Q: The target is a TROVE domain-containing protein from Chitinophagaceae, possibly just one domain of it: MSLSGNKKKVDVIDKVLEACYQYNKDALFVMSLMHQYEERGSLSKKQLEGLVAKARKVPDMPVGWLAAVEAIILKMPTRDKTPIDLNKQTVTDPYEKWANQCKAILQRYPGHKRVVYFDDLLQQHKPFSSIEQQELEKFYKLLIEQKK

The starting design is a 63-residue minibinder: SPPSRAEYRRAFDRFIRYYARRPPTPENAEMLRLAREAREAVDRGHRRFYRRVYDYLMRLLRR

The predicted pose of the binder on its target:
């Protein structure tokens, strides 16, 4: 039963971003947030606060969407990472991320031939294709994050 | 038909060259940063982003 009808988890951030963009397609701040959200799947608390400020000026913005984003902001922690000094803020090089993922997988599954191949590419500083990046992230999610 | 990925790449190279020669006002500097970011997005295949930036710069320059 493929029920996309658990009413598709509503991505209210995406909806607010799109509504702001449609209201003002010259809004560079909104375009920048859309780009980051598409790339990372998340926005910072400060970015969401800025988005809400813009969204309040959009006449047809559904009140429920705005309230939902505001609720997300309220639940965002002032995390250890946020009050941690800037020296601990990681600017993640994609190769460093992929190397750490390969290392974690291979520590538990040293015979995993596909991840060994990815590790070899990284050691040779060869580029990952988009498909290879997606594969590595899928393996990491399944083998490391979903481990029970 | 919409521009090809290579045509977007060339367009952003032209935008970069154009703004790099302009006086370094805050507005021109921001457009230069935007054009460079979009140029990188072409190489990464972030199609929705670089198409939005292309449309914006074309409207701004009326070209």
């Amino acid at each position: 039963m493929s029920l996309s009808g658990n009413k598709k988890k509503v991505d209210v951030i995406d909806k607010v971003l799109e509504a702001c963009y449609q209201y003002n397609k010259d809004a560079l701040f909104v375009m920048s947030l859309m780009h980051q959200y598409e790339e990372r799947g998340s926005l910072s608390k400060k970015q969401l606060e800025g988005l809400v400020a813009k969204a309040r000026k959009v006449p047809d913005m559904p009140v429920g969407w705005l309230a939902a984003v505001e609720a997300i902001i309220l639940k965002m922690p002032t995390r250890d990472k946020t009050p941690i000094d800037l020296n601990k803020q990681t600017v993640t090089d994609p190769y460093e991320k992929w190397a750490n993922q390969c290392k974690a997988i291979l520590q538990r599954y040293p015979g995993h031939k596909r991840v060994v191949y990815f590790d070899d590419l990284l050691q040779q500083h060869k580029p990952f294709s988009s498909i290879e990046q997606q594969e590595l992230e899928k393996f990491y999610k399944l083998l490391i994050e979903q481990k029970k | 038909s919409p521009p090809s990925r290579a045509e977007y790449r060339r367009a952003f190279d032209r935008f970069i060259r154009y703004y790099a020669r302009r006086p370094p006002t805050p507005e021109n500097a921001e457009m230069l940063r935007l054009a460079r970011e979009a140029r990188e997005a072409v190489d990464r295949g972030h199609r929705r982003f670089y198409r939005r930036v292309y449309d914006y710069l074309m409207r701004l320059l009326r070209r």

Where do they meet?

A: At a mostly helical site, where the target offers greasy Y21, L28, M31 and M34, acidic E18, E38 and E39, and also Q22 and H35. K25 and D26 sit in a loop. The binder engages mainly through helix 3. All structures and outcomes here are computed, not measured.

Q: Round 1 is R52→G. In binder helix 3, R52 lies against target Y21, M31 and M34 and forms a salt bridge with E38. What happens?

A: The predicted effect is negative, and no reliable pose emerges. Glycine probably leaves the greasy patch uncovered and loosens the helix.

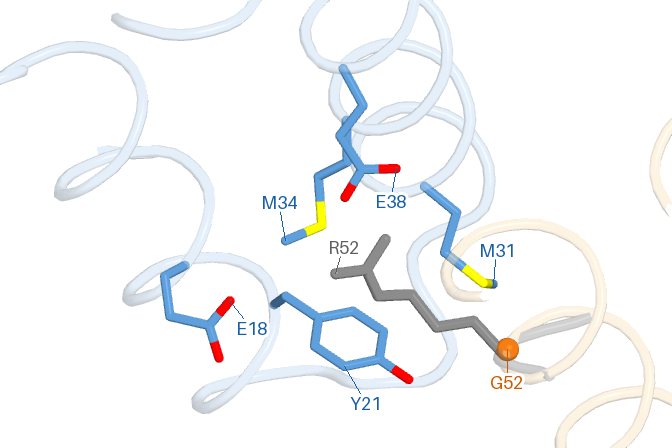
R52→G overlaid on the earlier pose, with the old side chain gray, the new residue orange, and target E18, Y21, M31, M34 and E38 blue. These views use one predicted model apiece and draw its polar contacts as dashes; some don't hold up in repeat predictions, and the text doesn't count them.

Q: And R52→K, at the same spot?

A: Its predicted effect is negative too, with the placement uncertain. Lysine keeps the charge, so charge alone seems insufficient here.

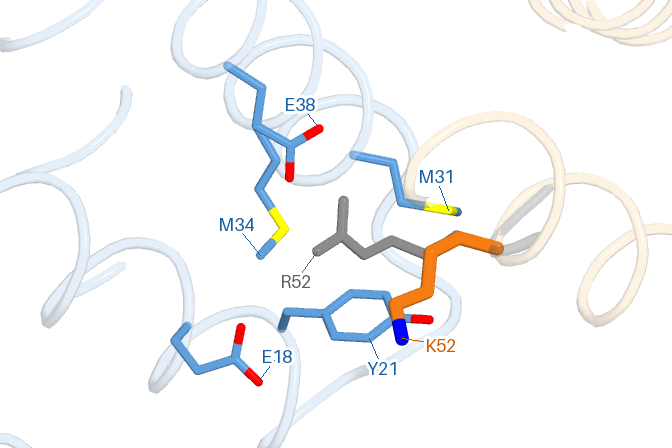
R52→K overlaid on the earlier pose, near target Y21, M31, M34 and E38.

Q: Round 3 combines E37→I and R59→M. Binder E37, in helix 2, grazes target H35. R59, in helix 3, pairs with target D26 and hydrogen-bonds to the K25 backbone.

A: Together they have a negative predicted effect and yield no dependable pose. Methionine cannot replace either polar link, though E37→I may share the blame.

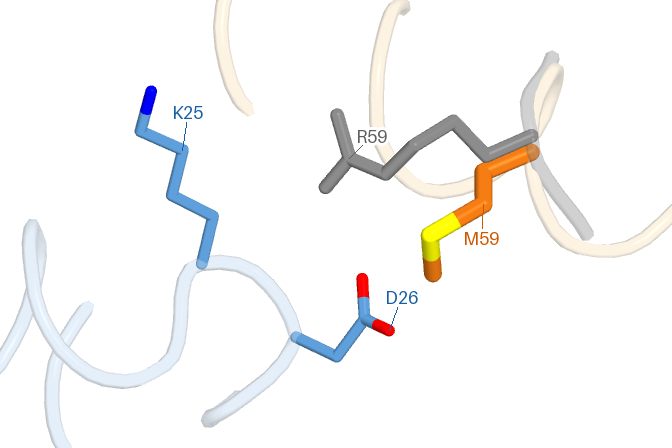
R59→M overlaid on the earlier pose, beside target K25 and D26.

Q: What about R52→M, replacing the arginine that meets target Y21, M31, M34 and E38?

A: The predicted effect is neutral, so the template stays. M52 covers the same greasy trio without the salt bridge. The pose shifts, adding contacts from binder H46 and the R47 backbone to target E38, and from R48 to M34. These may offset the loss.

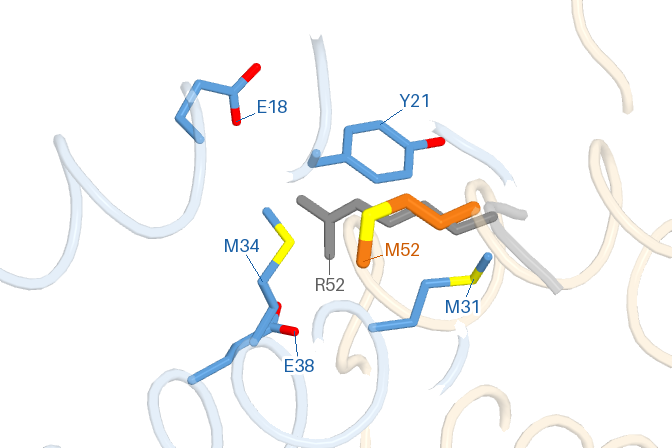
R52→M among target Y21, M31, M34 and E38.

Q: Round 5 is R59→L alone, at the contact with target K25 and D26.

A: The prediction shows a negative effect and no trustworthy pose. Leucine has neither charge nor a side-chain hydrogen-bond donor, which this loop probably needs.

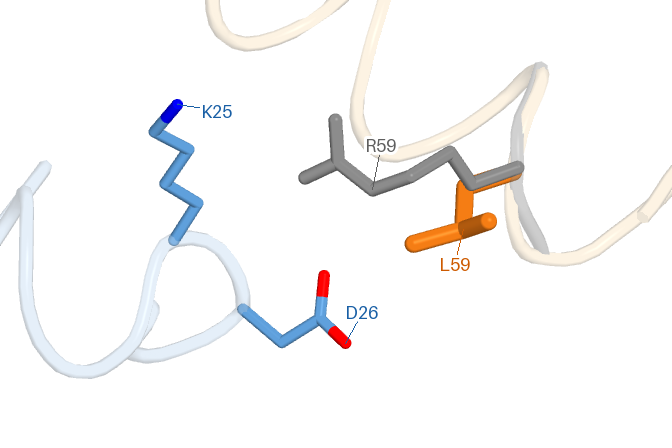
R59→L overlaid on the earlier pose, beside target K25 and D26.

Q: Next is E30→Q in binder helix 2, where E30 has no consistent target contact.

A: The predicted effect is positive, and this becomes the template. The pose shifts and Q30 brushes target L28. So light a touch explains little, but shedding a negative charge may help against an acidic site.

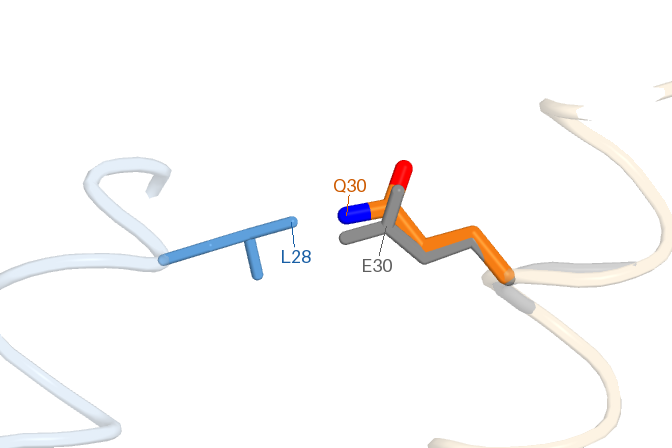
E30→Q near target L28, with the old binder overlaid on the new pose.

Q: Round 7 is R44→T in binder helix 2. R44 began paired with target E39 but has no lasting contact in this template.

A: This has a negative predicted effect. The pose moves, and T44 finds no stable partner either. The contacts leave this unexplained, though losing positive charge could matter.

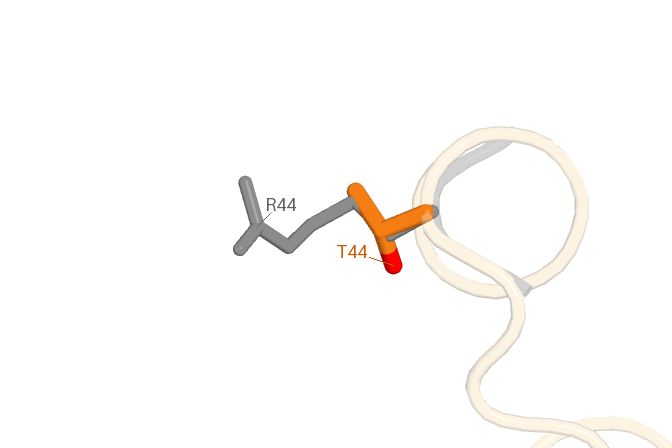
R44→T, with the old binder overlaid on the new pose and no target residue close enough to draw.

Q: How about Q30→R with R47→K? Binder Q30 brushes target L28, while R47, in helix 3, has no regular partner.

A: For the pair, the predicted effect is negative. The pose shifts, yet R30 still only skims L28 and K47 stays unengaged, so the contacts offer no reason.

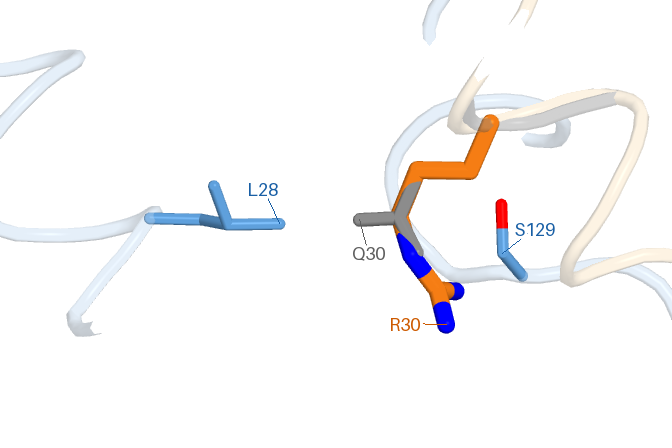
Q30→R near target L28 and S129, with the old binder overlaid on the new pose.

Q: Round 9 makes R48→Q and R52→Q in helix 3. Binder R48 now grazes target D14 and E38, while R52 pairs with E18 and rests on Y21 and M34.

A: The predicted effect is strongly negative, with no credible pose. Removing two positive charges near acids and putting an amide on the greasy patch could both contribute.

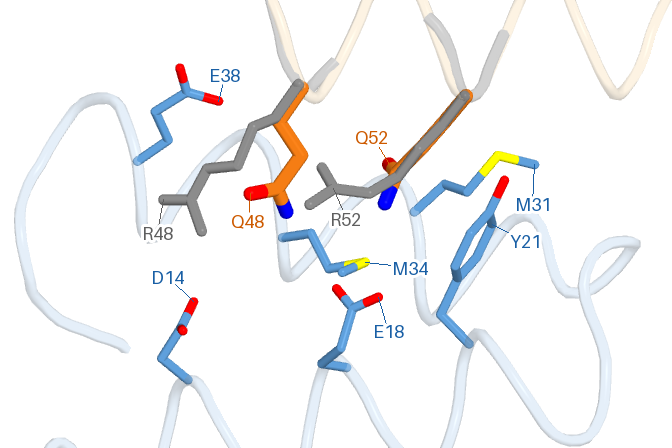
R48→Q and R52→Q overlaid on the earlier pose, near target D14, E18, Y21, M34 and E38.

Q: And R52→F, replacing that link to target E18, Y21 and M34?

A: A large negative effect is predicted, and the placement is unreliable. Since methionine was tolerated, the rigid ring's shape is a likelier problem than lost charge alone.

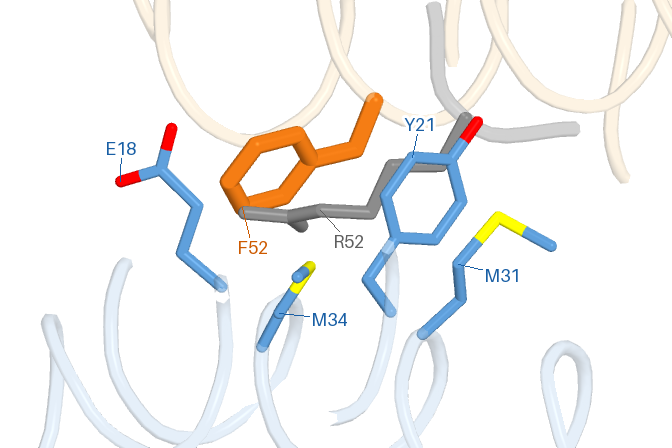
R52→F beside target E18, Y21, M31 and M34.

Q: Round 11 changes the same two arginines, by target D14, E38 and the greasy patch, with R48→K and R52→P.

A: The predicted effect is sharply negative, leaving no convincing pose. Proline probably disrupts helix 3, although the lysine's share cannot be separated.

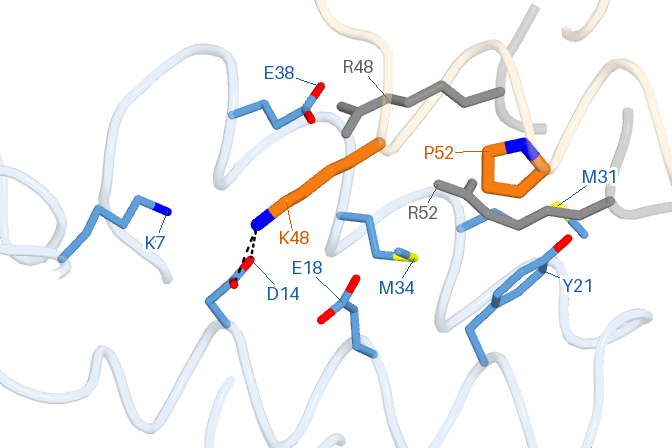
R48→K and R52→P overlaid on the earlier pose, near target D14, E18, Y21, M34 and E38.

Q: What does R59→Y do, where arginine holds target K25 and D26?

A: It has a strongly negative predicted effect, without a dependable pose. Tyrosine can donate a hydrogen bond but, like methionine and leucine, cannot form the salt bridge, which likely anchors this end.

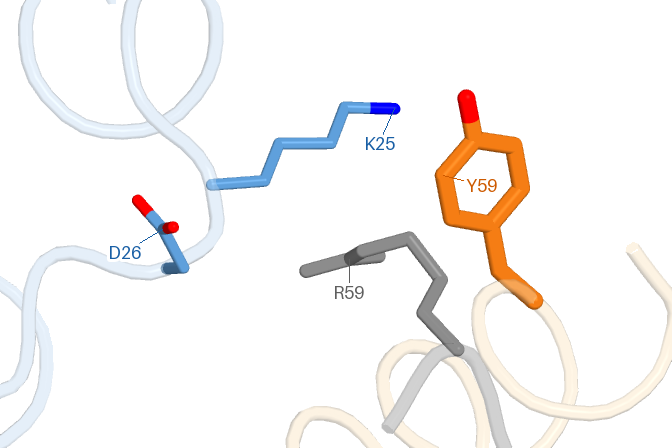
R59→Y beside target K25 and D26.

Q: Round 13 joins R44→K and R52→I. Binder R44 lacks a steady partner, and R52 meets target E18, Y21 and M34.

A: The combination has a positive predicted effect, and both edits enter the template. K44 pairs with target E39, and I52 nestles against Y21, M31 and M34. The extra contacts from binder H46, R47 and R48 seen with methionine return. Compact isoleucine plausibly suits the patch, but neither edit can be credited alone.

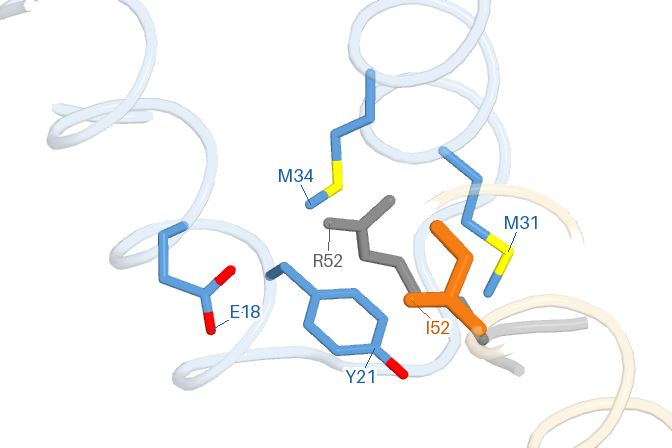
R52→I against target Y21, M31 and M34, with E18 nearby.

Q: Then R47→F? Binder R47 now has a backbone hydrogen bond with target E38.

A: Negative is the predicted effect. That bond survives, so the contacts don't account for it. Perhaps the charge was useful near the acids.

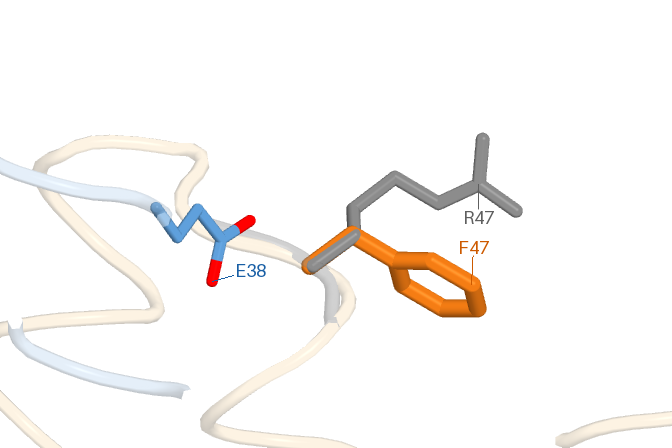
R47→F near target E38, with the old binder overlaid on the new pose.

Q: Round 15 is Q30→E with Y56→F. Binder Q30 now leans on target L28, and Y56, in helix 3, covers D26, L28 and M31.

A: The predicted effect is heavily negative, and no pose is reliable. Restoring the glutamate undoes an earlier gain, and losing tyrosine's hydroxyl beside D26 may add to the cost.

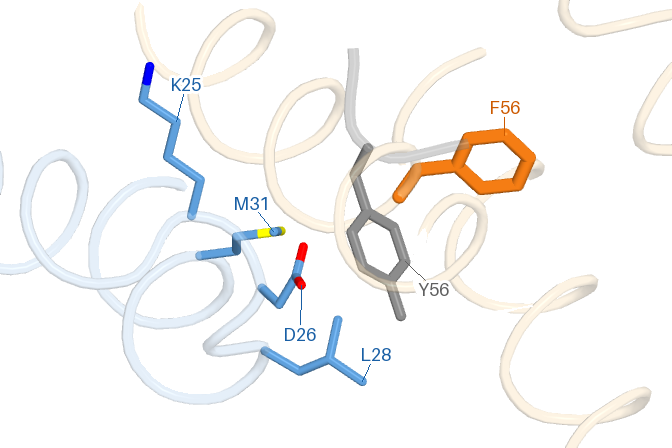
Y56→F overlaid on the earlier pose, near target K25, D26, L28 and M31.

Q: And H46→L? Binder H46 sits in the loop before helix 3, against target E38 and E39.

A: Here the predicted effect is strongly positive, making this the template. L46 keeps both contacts, and binder F49, already on target H35, now also reaches M31. Leucine may fit the glutamates' carbon stems better and help seat helix 3.

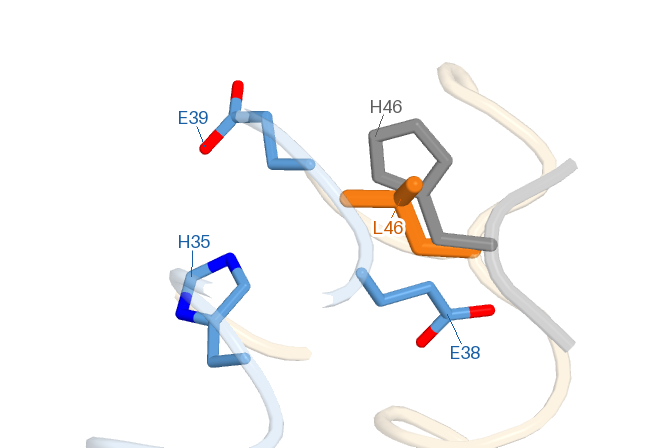
H46→L beside target H35, E38 and E39.

Q: Which design is best overall?

A: That last template, carrying E30→Q, R44→K, H46→L and R52→I. It is predicted to be far better than the start, with a confidently modelled interface: SPPSRAEYRRAFDRFIRYYARRPPTPENAQMLRLAREAREAVDKGLRRFYRIVYDYLMRLLRR

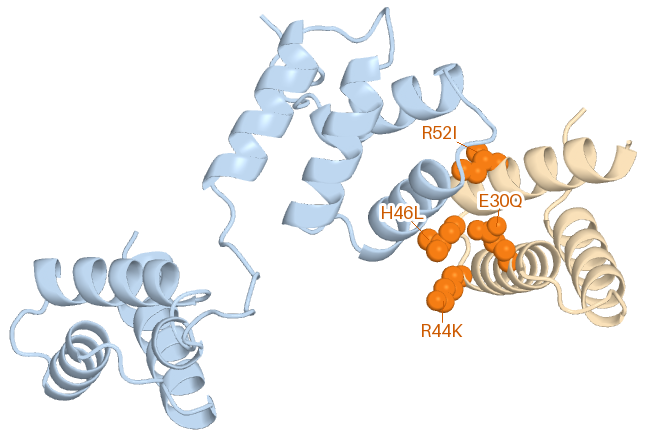
The final complex, with the target pale blue, the binder pale orange and the changed side chains as orange spheres.

Q: What does this target want from a binder?

A: The predictions favor a greasy center with positive charges around it. Binder I52 covers target Y21, M31 and M34, flanked by aromatic F49 on M31 and H35 and Y56 on D26, L28 and M31. Leucine at 46 lies against E38 and E39, and neutral glutamine at 30 meets L28.

Around these, binder R59 holds target D26 and the K25 backbone, R48 pairs with E18, and K44 with E39. The backbone of binder residues 47 to 49 hydrogen-bonds to target E38.

The predictions disfavor glycine, lysine or phenylalanine at 52, uncharged replacements at 59, threonine at 44, phenylalanine at 47 and glutamate at 30. Proline and glutamine at 52 also look unpromising, though each appears only alongside another edit.